The target is a GntR family transcriptional regulator/aminotransferase from the Pseudomonas syringae group, and the stretch used here may be only one domain of it: MQSVQQRLISQQVKTQRSLLARGWKFDIAPQGGIFIWVYHPDLPDLQPFMNKLEQHKILLMPGSAFSVSRDYQRYARINCTHFSETVEEHFSV

The binder is a minibinder of 91 residues, and this is the starting design, our first reference: SAAEKVARLREILDQRGYTVLRWMVGGVMPNAAMARAVAPAVESEEELLELLAAAAQGPVRERFPGLSEEEVRRRARRYVEGVLREWRASR

Predicted complex (target, then binder):
């Protein structure tokens, strides 16, 4: 059986590929974790997008959760272990 | 305990069909949307506060690693009190 670490890396790569296909970008290279940081060039503020996702019962974490900087309003931190094909369809902007 | 409350929070969200991309290793930083998602499954606003504040402790500890456990709990609660104010305004 492949290790848990190998399965997490595979899921992270799949998540990144799906988001890239939908126009999302990565400024921070993920390392060994289950989290990735993403933004979309057409979304300077994620709040309207987060409101849309809530209507589909998807809860997203903005990068500004503990920050007063508005620059992080366009970033999201995604737990890749919860990113599925059903979820990914809502990430088309 | 805080761990038990986090587990219950996860169970509530799972049973209500939510996909939560916000989960961190030690919990979650709640927002008004999460409060809306959980509120129907609890009996009081006090219970809602307790569940969400417990979940916020891990993220607070991660962000401010020098804090005592008492300060972690206090900051988590204060943050969630703000979340609940937003939630009340939104219903």
């Amino acid at each position: 059986m492949q290790s848990v670490q190998q399965r997490l890396i595979s899921q992270q790569v799949k998540t990144q590929r799906s988001l890239l296909a939908r126009g999302w970008k990565f400024d921070i290279a993920p390392q060994g974790g289950i989290f990735i940081w993403v933004y979309h060039p057409d979304l300077p503020d994620l709040q309207p997008f987060m409101n849309k996702l809530e209507q589909h019962k998807i809860l997203l974490m903005p990068g500004s959760a503990f920050s007063v900087s508005r620059d992080y309003q366009r970033y999201a931190r995604i737990n890749c272990t919860h990113f599925s094909e059903t979820v990914e369809e809502h990430f088309s902007v | 305990s805080a761990a038990e409350k986090v587990a219950r929070l996860r169970e509530i969200l799972d049973q209500r069909g939510y996909t939560v991309l916000r989960w961190m290793v030690g919990g979650v930083m709640p927002n008004a949307a999460m409060a809306r998602a959980v509120a129907p499954a609890v009996e009081s606003e006090e219970e809602l506060l307790e569940l969400l504040a417990a979940a916020a402790q891990g993220p607070v500890r991660e962000r401010f690693p020098g804090l005592s456990e008492e300060e972690v709990r206090r900051r988590a609660r204060r943050y969630v009190e703000g979340v609940l104010r937003e939630w009340r305004a939104s219903r």

Every complex discussed here is a computed model, and every verdict on binding is read from such models, not from a measurement.

Claim: the candidate carrying the substitutions Y18H, M34A, R36Q and R63M is a better binder than the reference. Agree or disagree?

Prediction: disagree; it binds far worse. The starting design remains the reference. There, the binder's Y18, in a loop, packs against the target's K57 and L59, while M34 on helix 2 covers L59. R36, also on helix 2, forms a salt bridge with the target's E54, and R63 on helix 3 lies against F66. The model of the new candidate is too uncertain to show what replaces these contacts. One likely contributor is charge: glutamine is neutral, so Q36 cannot form a salt bridge with E54. Four changes came together, though, and none can be blamed alone.

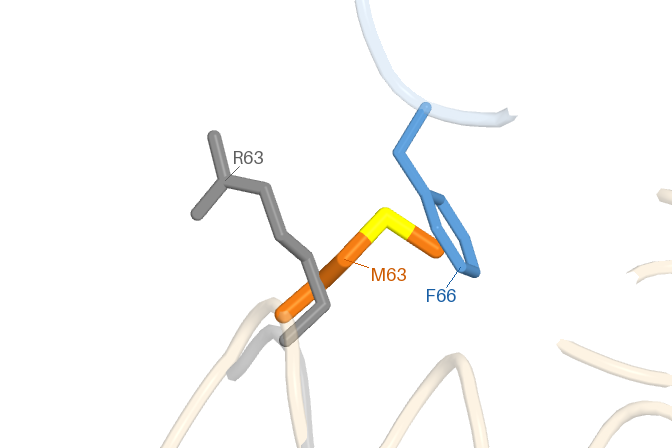
R63M near the target's F66, laid onto the earlier design's pose, with the old side chain in gray, the new one in orange and the target in blue. These views use one predicted model apiece and draw its polar contacts as dashes; some don't hold up in repeat predictions, and the text doesn't count them.

Classify the effect of R16W, V25I, M34V and R36K together on interface affinity: enhancing, neutral, or detrimental?

Prediction: detrimental, and strongly so. The reference is unchanged. In it, the backbone of the binder's R16, on helix 1, hydrogen-bonds to the target's K57, V25 in the loop only grazes F35, M34 packs on L59, and R36 pairs with E54. Again the modelled complex is not trustworthy enough to read new contacts. Notice that lysine keeps the positive charge at position 36, so lost charge cannot be the story here. A smaller valine at 34 may cover L59 less well, but the group does not let us separate the four.

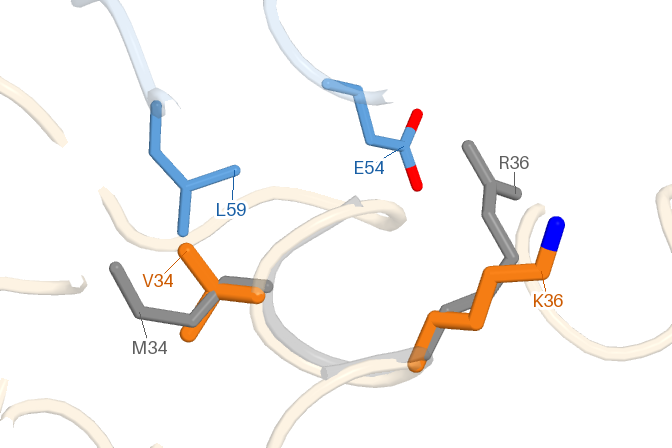
R36K and M34V near the target's E54 and L59, laid onto the earlier design's pose.

State how the substitutions R22F, M24W, P59L and V60I alter the interaction between the binder and the target.

Prediction: the interaction is diminished, and the reference stays. In the reference, the loop residue R22 packs on the target's L59, L60 and M61, and its side chain hydrogen-bonds to the backbone of L60. F22 keeps that packing and adds F66, but phenylalanine has no polar group with which to replace the hydrogen bond. M24 moves its contact from M61 to F66 as it becomes tryptophan. On helix 3, L59 loses the packing P59 had on F66, and I60 has no lasting contact where V60 had a marginal one. The whole pose shifts: the binder's A37 and P40 gain contacts, while V20, W23 and M29 each lose one. The lost hydrogen bond may matter, but it is one change among many.

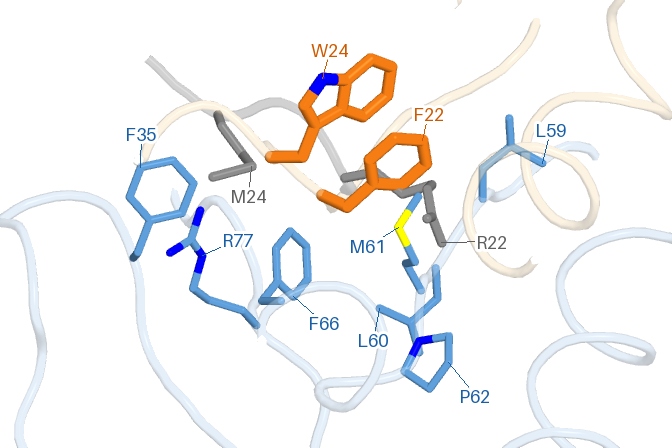
R22F and M24W, with the target's F35, L59, L60, M61, P62, F66 and R77.

Were the binder to carry R16E, G17W, W23Y and M29Y, how would it fare against the target relative to the reference?

Prediction: likely far worse, so nothing is carried forward. In the reference, R16 and W23 use their backbones to hydrogen-bond to the target's K57 and N79 respectively. G17, in the loop, has only a slight contact with K57, and M29 packs on A65 and F66. No reliable pose emerges for the new candidate. Replacing glycine, the smallest residue, with tryptophan, the largest, could well crowd the loop beside K57; that is an inference, and the other three changes may share the blame.

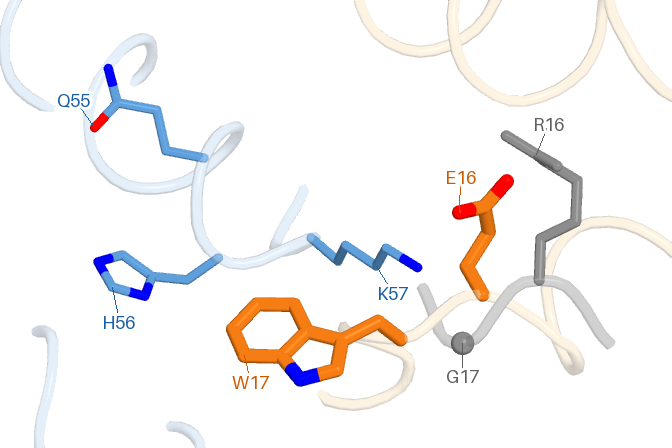
G17W and R16E near the target's Q55, H56 and K57, laid onto the earlier design's pose.

Is binding to the target preserved, improved, or reduced following L13I, M24L, M29I and A33S?

Prediction: reduced, by a large margin; the starting design is still the reference. These look like gentle changes. L13 on helix 1 makes only a marginal contact with the target's L59, M24 packs on M61, M29 packs on A65 and F66, and A33 on helix 2 sits against E54. The model cannot place the altered binder with confidence, so the contacts do not explain the size of the drop. Perhaps the shorter, branched isoleucine at 29 fills the space by F66 less well than flexible methionine, but that remains a guess.

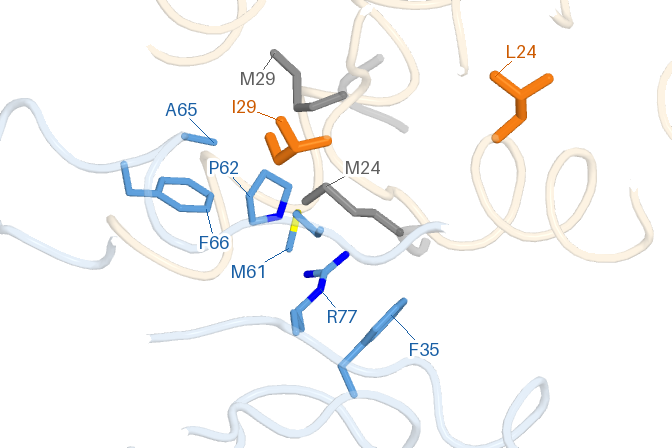
M29I and M24L, with the target's F35, M61, P62, A65, F66 and R77.

Explain what L21F, a single substitution, does to the binding of the binder.

Prediction: it impairs binding, and the reference keeps its leucine. L21 is a loop residue with many partners: it packs on the target's I58, L60, H82, F83, V87 and F91, and its backbone hydrogen-bonds with L59 and N79. F21 retains all that packing and the bond with L59. What disappears is the backbone bonding to N79, both from position 21 and from the neighboring W23. A plausible reading is that the bulkier ring fits only by nudging the loop away from N79.

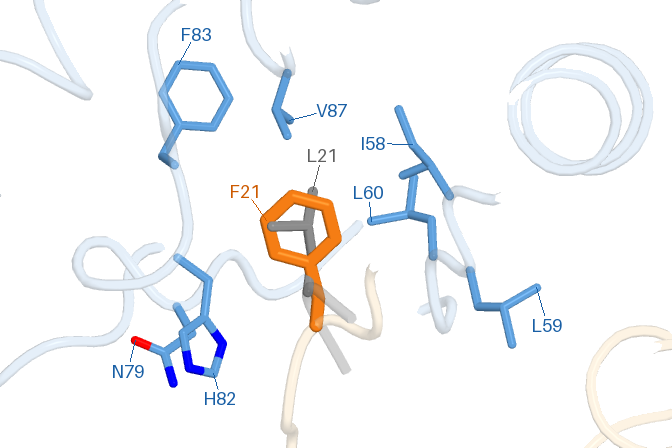
L21F, with the target's I58, L59, L60, N79, H82, F83 and V87.

Claim: the candidate with R10Q, V20I, P59I and V60A is a better binder than the reference. Agree or disagree?

Prediction: disagree; it binds worse, and the reference holds. Yet the edited positions look almost untouched. Position 10 on helix 1 has no lasting target contact before or after, I20 still packs on the target's L59, I59 still packs on F66, and A60 still only grazes F66. The differences lie elsewhere. M24 gains packing on F35, W23 loses its backbone hydrogen bond to N79, and the binder's R22 and R63 now come close to the target's R77. Like charges repel, which may account for part of the loss, though not for which substitution caused it.

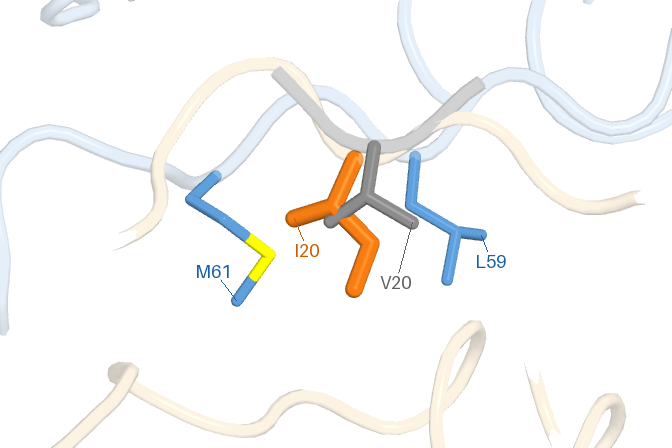
V20I, with the target's L59 and M61.

Classify the effect of N31D on interface affinity: enhancing, neutral, or detrimental?

Prediction: neutral. The reference is not replaced. N31 sits in the loop before helix 2 and has only a marginal contact with the target's M50; D31 has no lasting contact at all. Aspartate is close to asparagine in size but negatively charged, and with so little contact to lose, the added charge seems to matter little here.

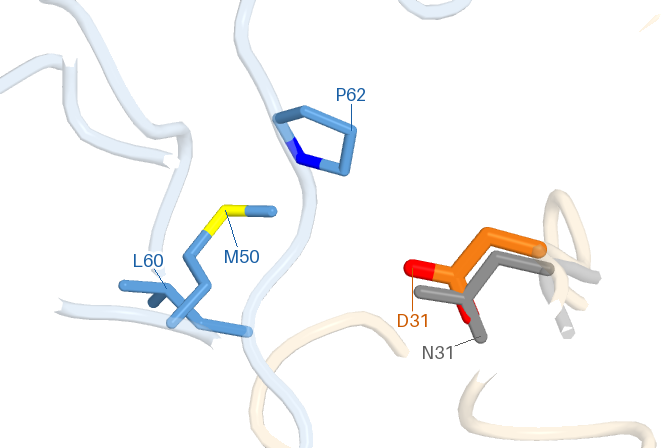
N31D, with the target's M50, L60 and P62.

State how Q15E alters the interaction between the binder and the target.

Prediction: it leaves the interaction essentially unaltered, and the reference stands. Position 15 is on helix 1 and has no lasting contact with the target, whether it holds glutamine or glutamate. The likely reason is simply that this side chain is too far from the target for its new charge to count.

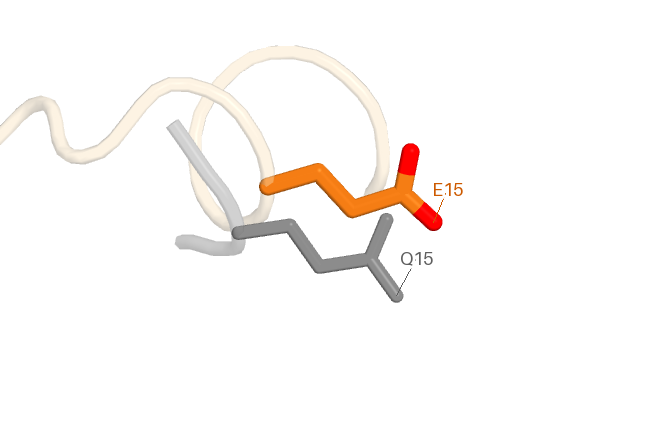
Q15E on helix 1, with no target residue close enough to be drawn.

Were the binder to carry R16L, Y18W, E62L and F64L, how would it fare relative to the reference?

Prediction: likely far worse, so the reference does not move. It has the R16 backbone bond to the target's K57 and Y18 packing on K57 and L59. E62 on helix 3 makes slight contact with R77, and F64, in the loop after it, makes slight contact with F66. The new complex is not modelled clearly enough to compare. Leucine at 62 gives up a negative charge near the positive R77, which may hurt, but tryptophan at 18 and the other changes are equally open to suspicion.

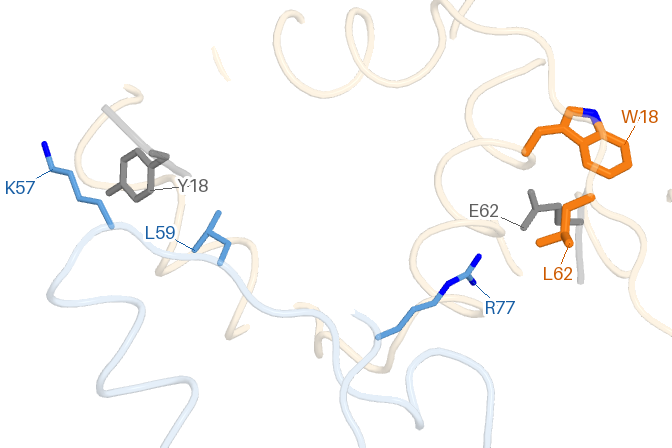
E62L and Y18W near the target's K57, L59 and R77, laid onto the earlier design's pose.

Is binding preserved, improved, or reduced following P59W?

Prediction: preserved, at about the reference's level, so proline stays. At the start of helix 3, P59 packs on the target's F66. W59 gives up that contact, but its side chain hydrogen-bonds to the backbone of A65, and the binder's M29 now packs on P62. The new contacts may roughly offset the lost one.

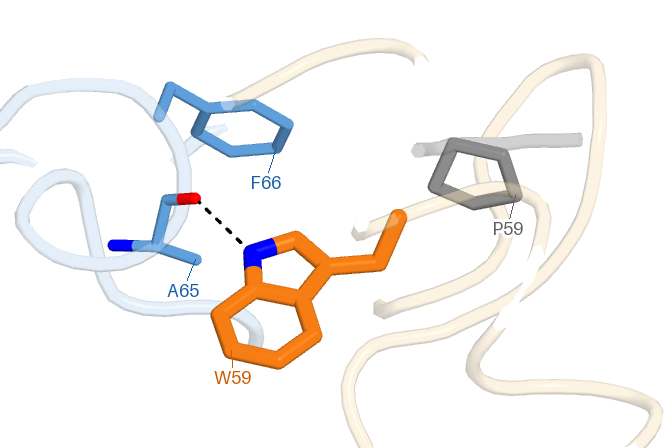
P59W, with the target's A65 and F66.

Explain what L13I, Y18D, V20I and A33V together do to the binding of the binder.

Prediction: they impair it severely, and the reference remains the starting design. Its Y18 packs on the target's K57 and L59, V20 also packs on L59, A33 packs on E54, and L13 only skims L59. No dependable pose is available for the altered binder. Aspartate is small and charged, so D18 would be a poor substitute for an aromatic ring against L59. That is a sensible inference, not an isolated result.

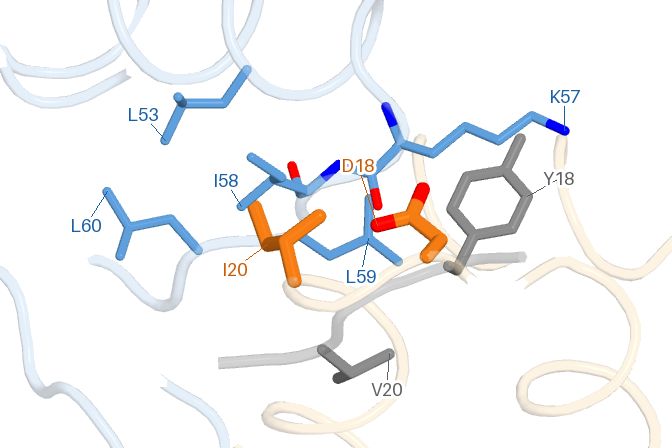
V20I and Y18D near the target's L53, K57, I58, L59 and L60, laid onto the earlier design's pose.

Claim: the R22N candidate is a better binder than the reference. Agree or disagree?

Prediction: agree; it binds far better, and R22N becomes part of the new reference. The contacts alone would not have told us so. R22 packs on the target's L59, L60 and M61 and hydrogen-bonds through its side chain to the backbone of L60, whereas N22 keeps only the packing on M61. Perhaps a smaller side chain, polar but uncharged, lets the loop settle more easily. Since this was the only change, the predicted gain does belong to it.

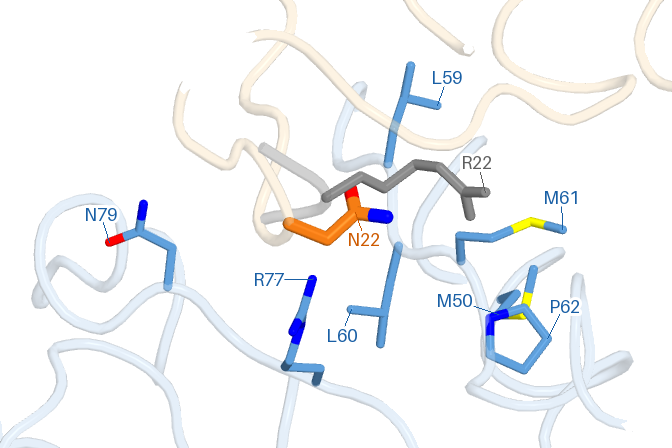
R22N, with the target's M50, L59, L60, M61, P62, R77 and N79.

Classify the effect of T19L, N31V, M34F and V60W, added to the N22 reference: enhancing, neutral, or detrimental?

Prediction: detrimental, by a wide margin; the N22 design stays the reference. This time the contacts can be compared. L19 keeps the backbone hydrogen bonds with the target's K57 and L59 but loses T19's packing on V87. V31 loses N31's contact with M61, W60 loses V60's contact with F66, and F34 still packs on L59. Elsewhere, W23 no longer packs on H82 nor A33 on E54, while V20 gains a backbone bond to H82 and P30 packs on M61. Three of the four new side chains are bulkier than the old, so crowding is a reasonable suspicion, with no single culprit identified.

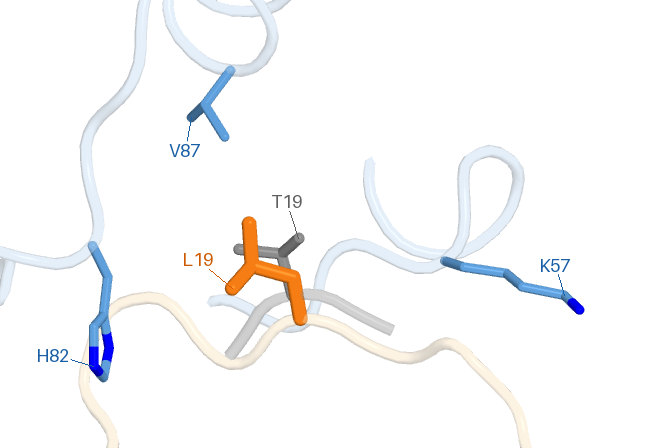
T19L, with the target's K57, H82 and V87.

State how E11R, Q15E, N22H and V25P, added to the same reference, alter the interaction.

Prediction: the interaction is enhanced, and all four substitutions are carried forward. H22 packs on the target's L59, L60 and M61, where N22 reached only M61. P25 packs on F35, where V25 had no lasting contact. Positions 11 and 15, on helix 1, touch nothing on the target before or after. Histidine's larger, aromatic side chain plausibly explains the wider packing at 22, but the gain belongs to the group.

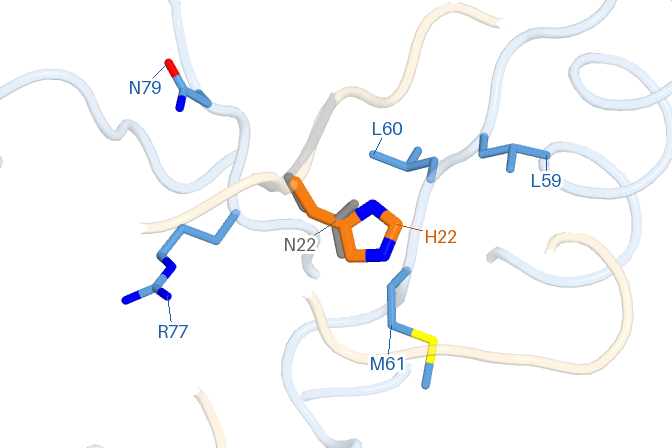
N22H, with the target's L59, L60, M61, R77 and N79.

Were the binder to carry L21R, how would it fare relative to this newest reference?

Prediction: likely worse, so leucine stays. R21 keeps the backbone hydrogen bonds with the target's L59 and N79, still packs on L60, V87 and F91, adds I78, and gains a salt bridge with E88. It loses the packing on I58 and H82, and W23 also loses its contact with H82. The new salt bridge evidently does not make up the difference, perhaps because a charged side chain is poorly suited to so greasy a pocket.

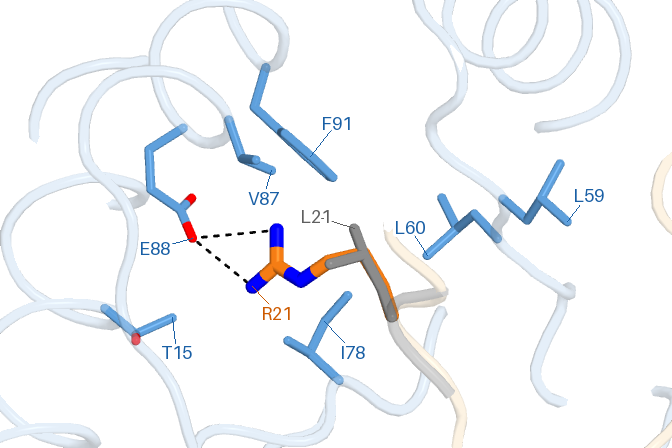
L21R, with the target's T15, L59, L60, I78, V87, E88 and F91.

That was the last candidate, so the reference now standing is the best design overall. It differs from the start by E11R, Q15E, R22H and V25P, and is predicted to bind far better: SAAEKVARLRRILDERGYTVLHWMPGGVMPNAAMARAVAPAVESEEELLELLAAAAQGPVRERFPGLSEEEVRRRARRYVEGVLREWRASR

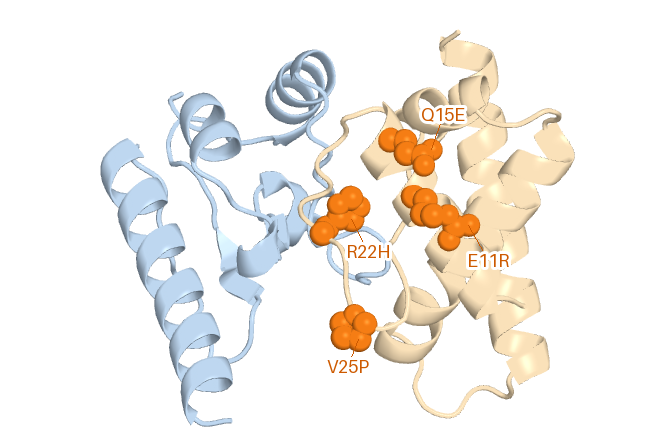
The whole final complex, with the target in pale blue, the binder in pale orange and the side chains that differ from the start as orange spheres.

So what does this target want from a binder? The predictions favor a loop, residues 18 to 25, that lies along the target's K57 to M61 and reaches N79. At its center, position 21 wants leucine: phenylalanine and arginine, each tested alone, both did worse. Position 22 favors a polar side chain without a full positive charge. Asparagine clearly beat arginine, and histidine arrived with a further gain, though in company. W23 deserves protection, since several weaker candidates lost its contact with N79 or H82 even when it was not itself changed. Proline at 25 is promising against F35, but untested alone.

Around that loop, the safer course is to keep Y18 on K57 and L59, M34 on L59, R36 paired with E54, and E62 paired with R77. Every candidate that altered any of these fell far behind, but always with other changes alongside, so this is caution, not proof. Near F66, keep V60 and R63 for the same reason; position 59 is more forgiving, since tryptophan alone did about as well as proline. Position 15, away from the target, tolerates a change of charge. Above all, avoid bulk or charge in the leucine pocket, and do not judge a substitution by its number of contacts: the clearest single improvement made fewer of them.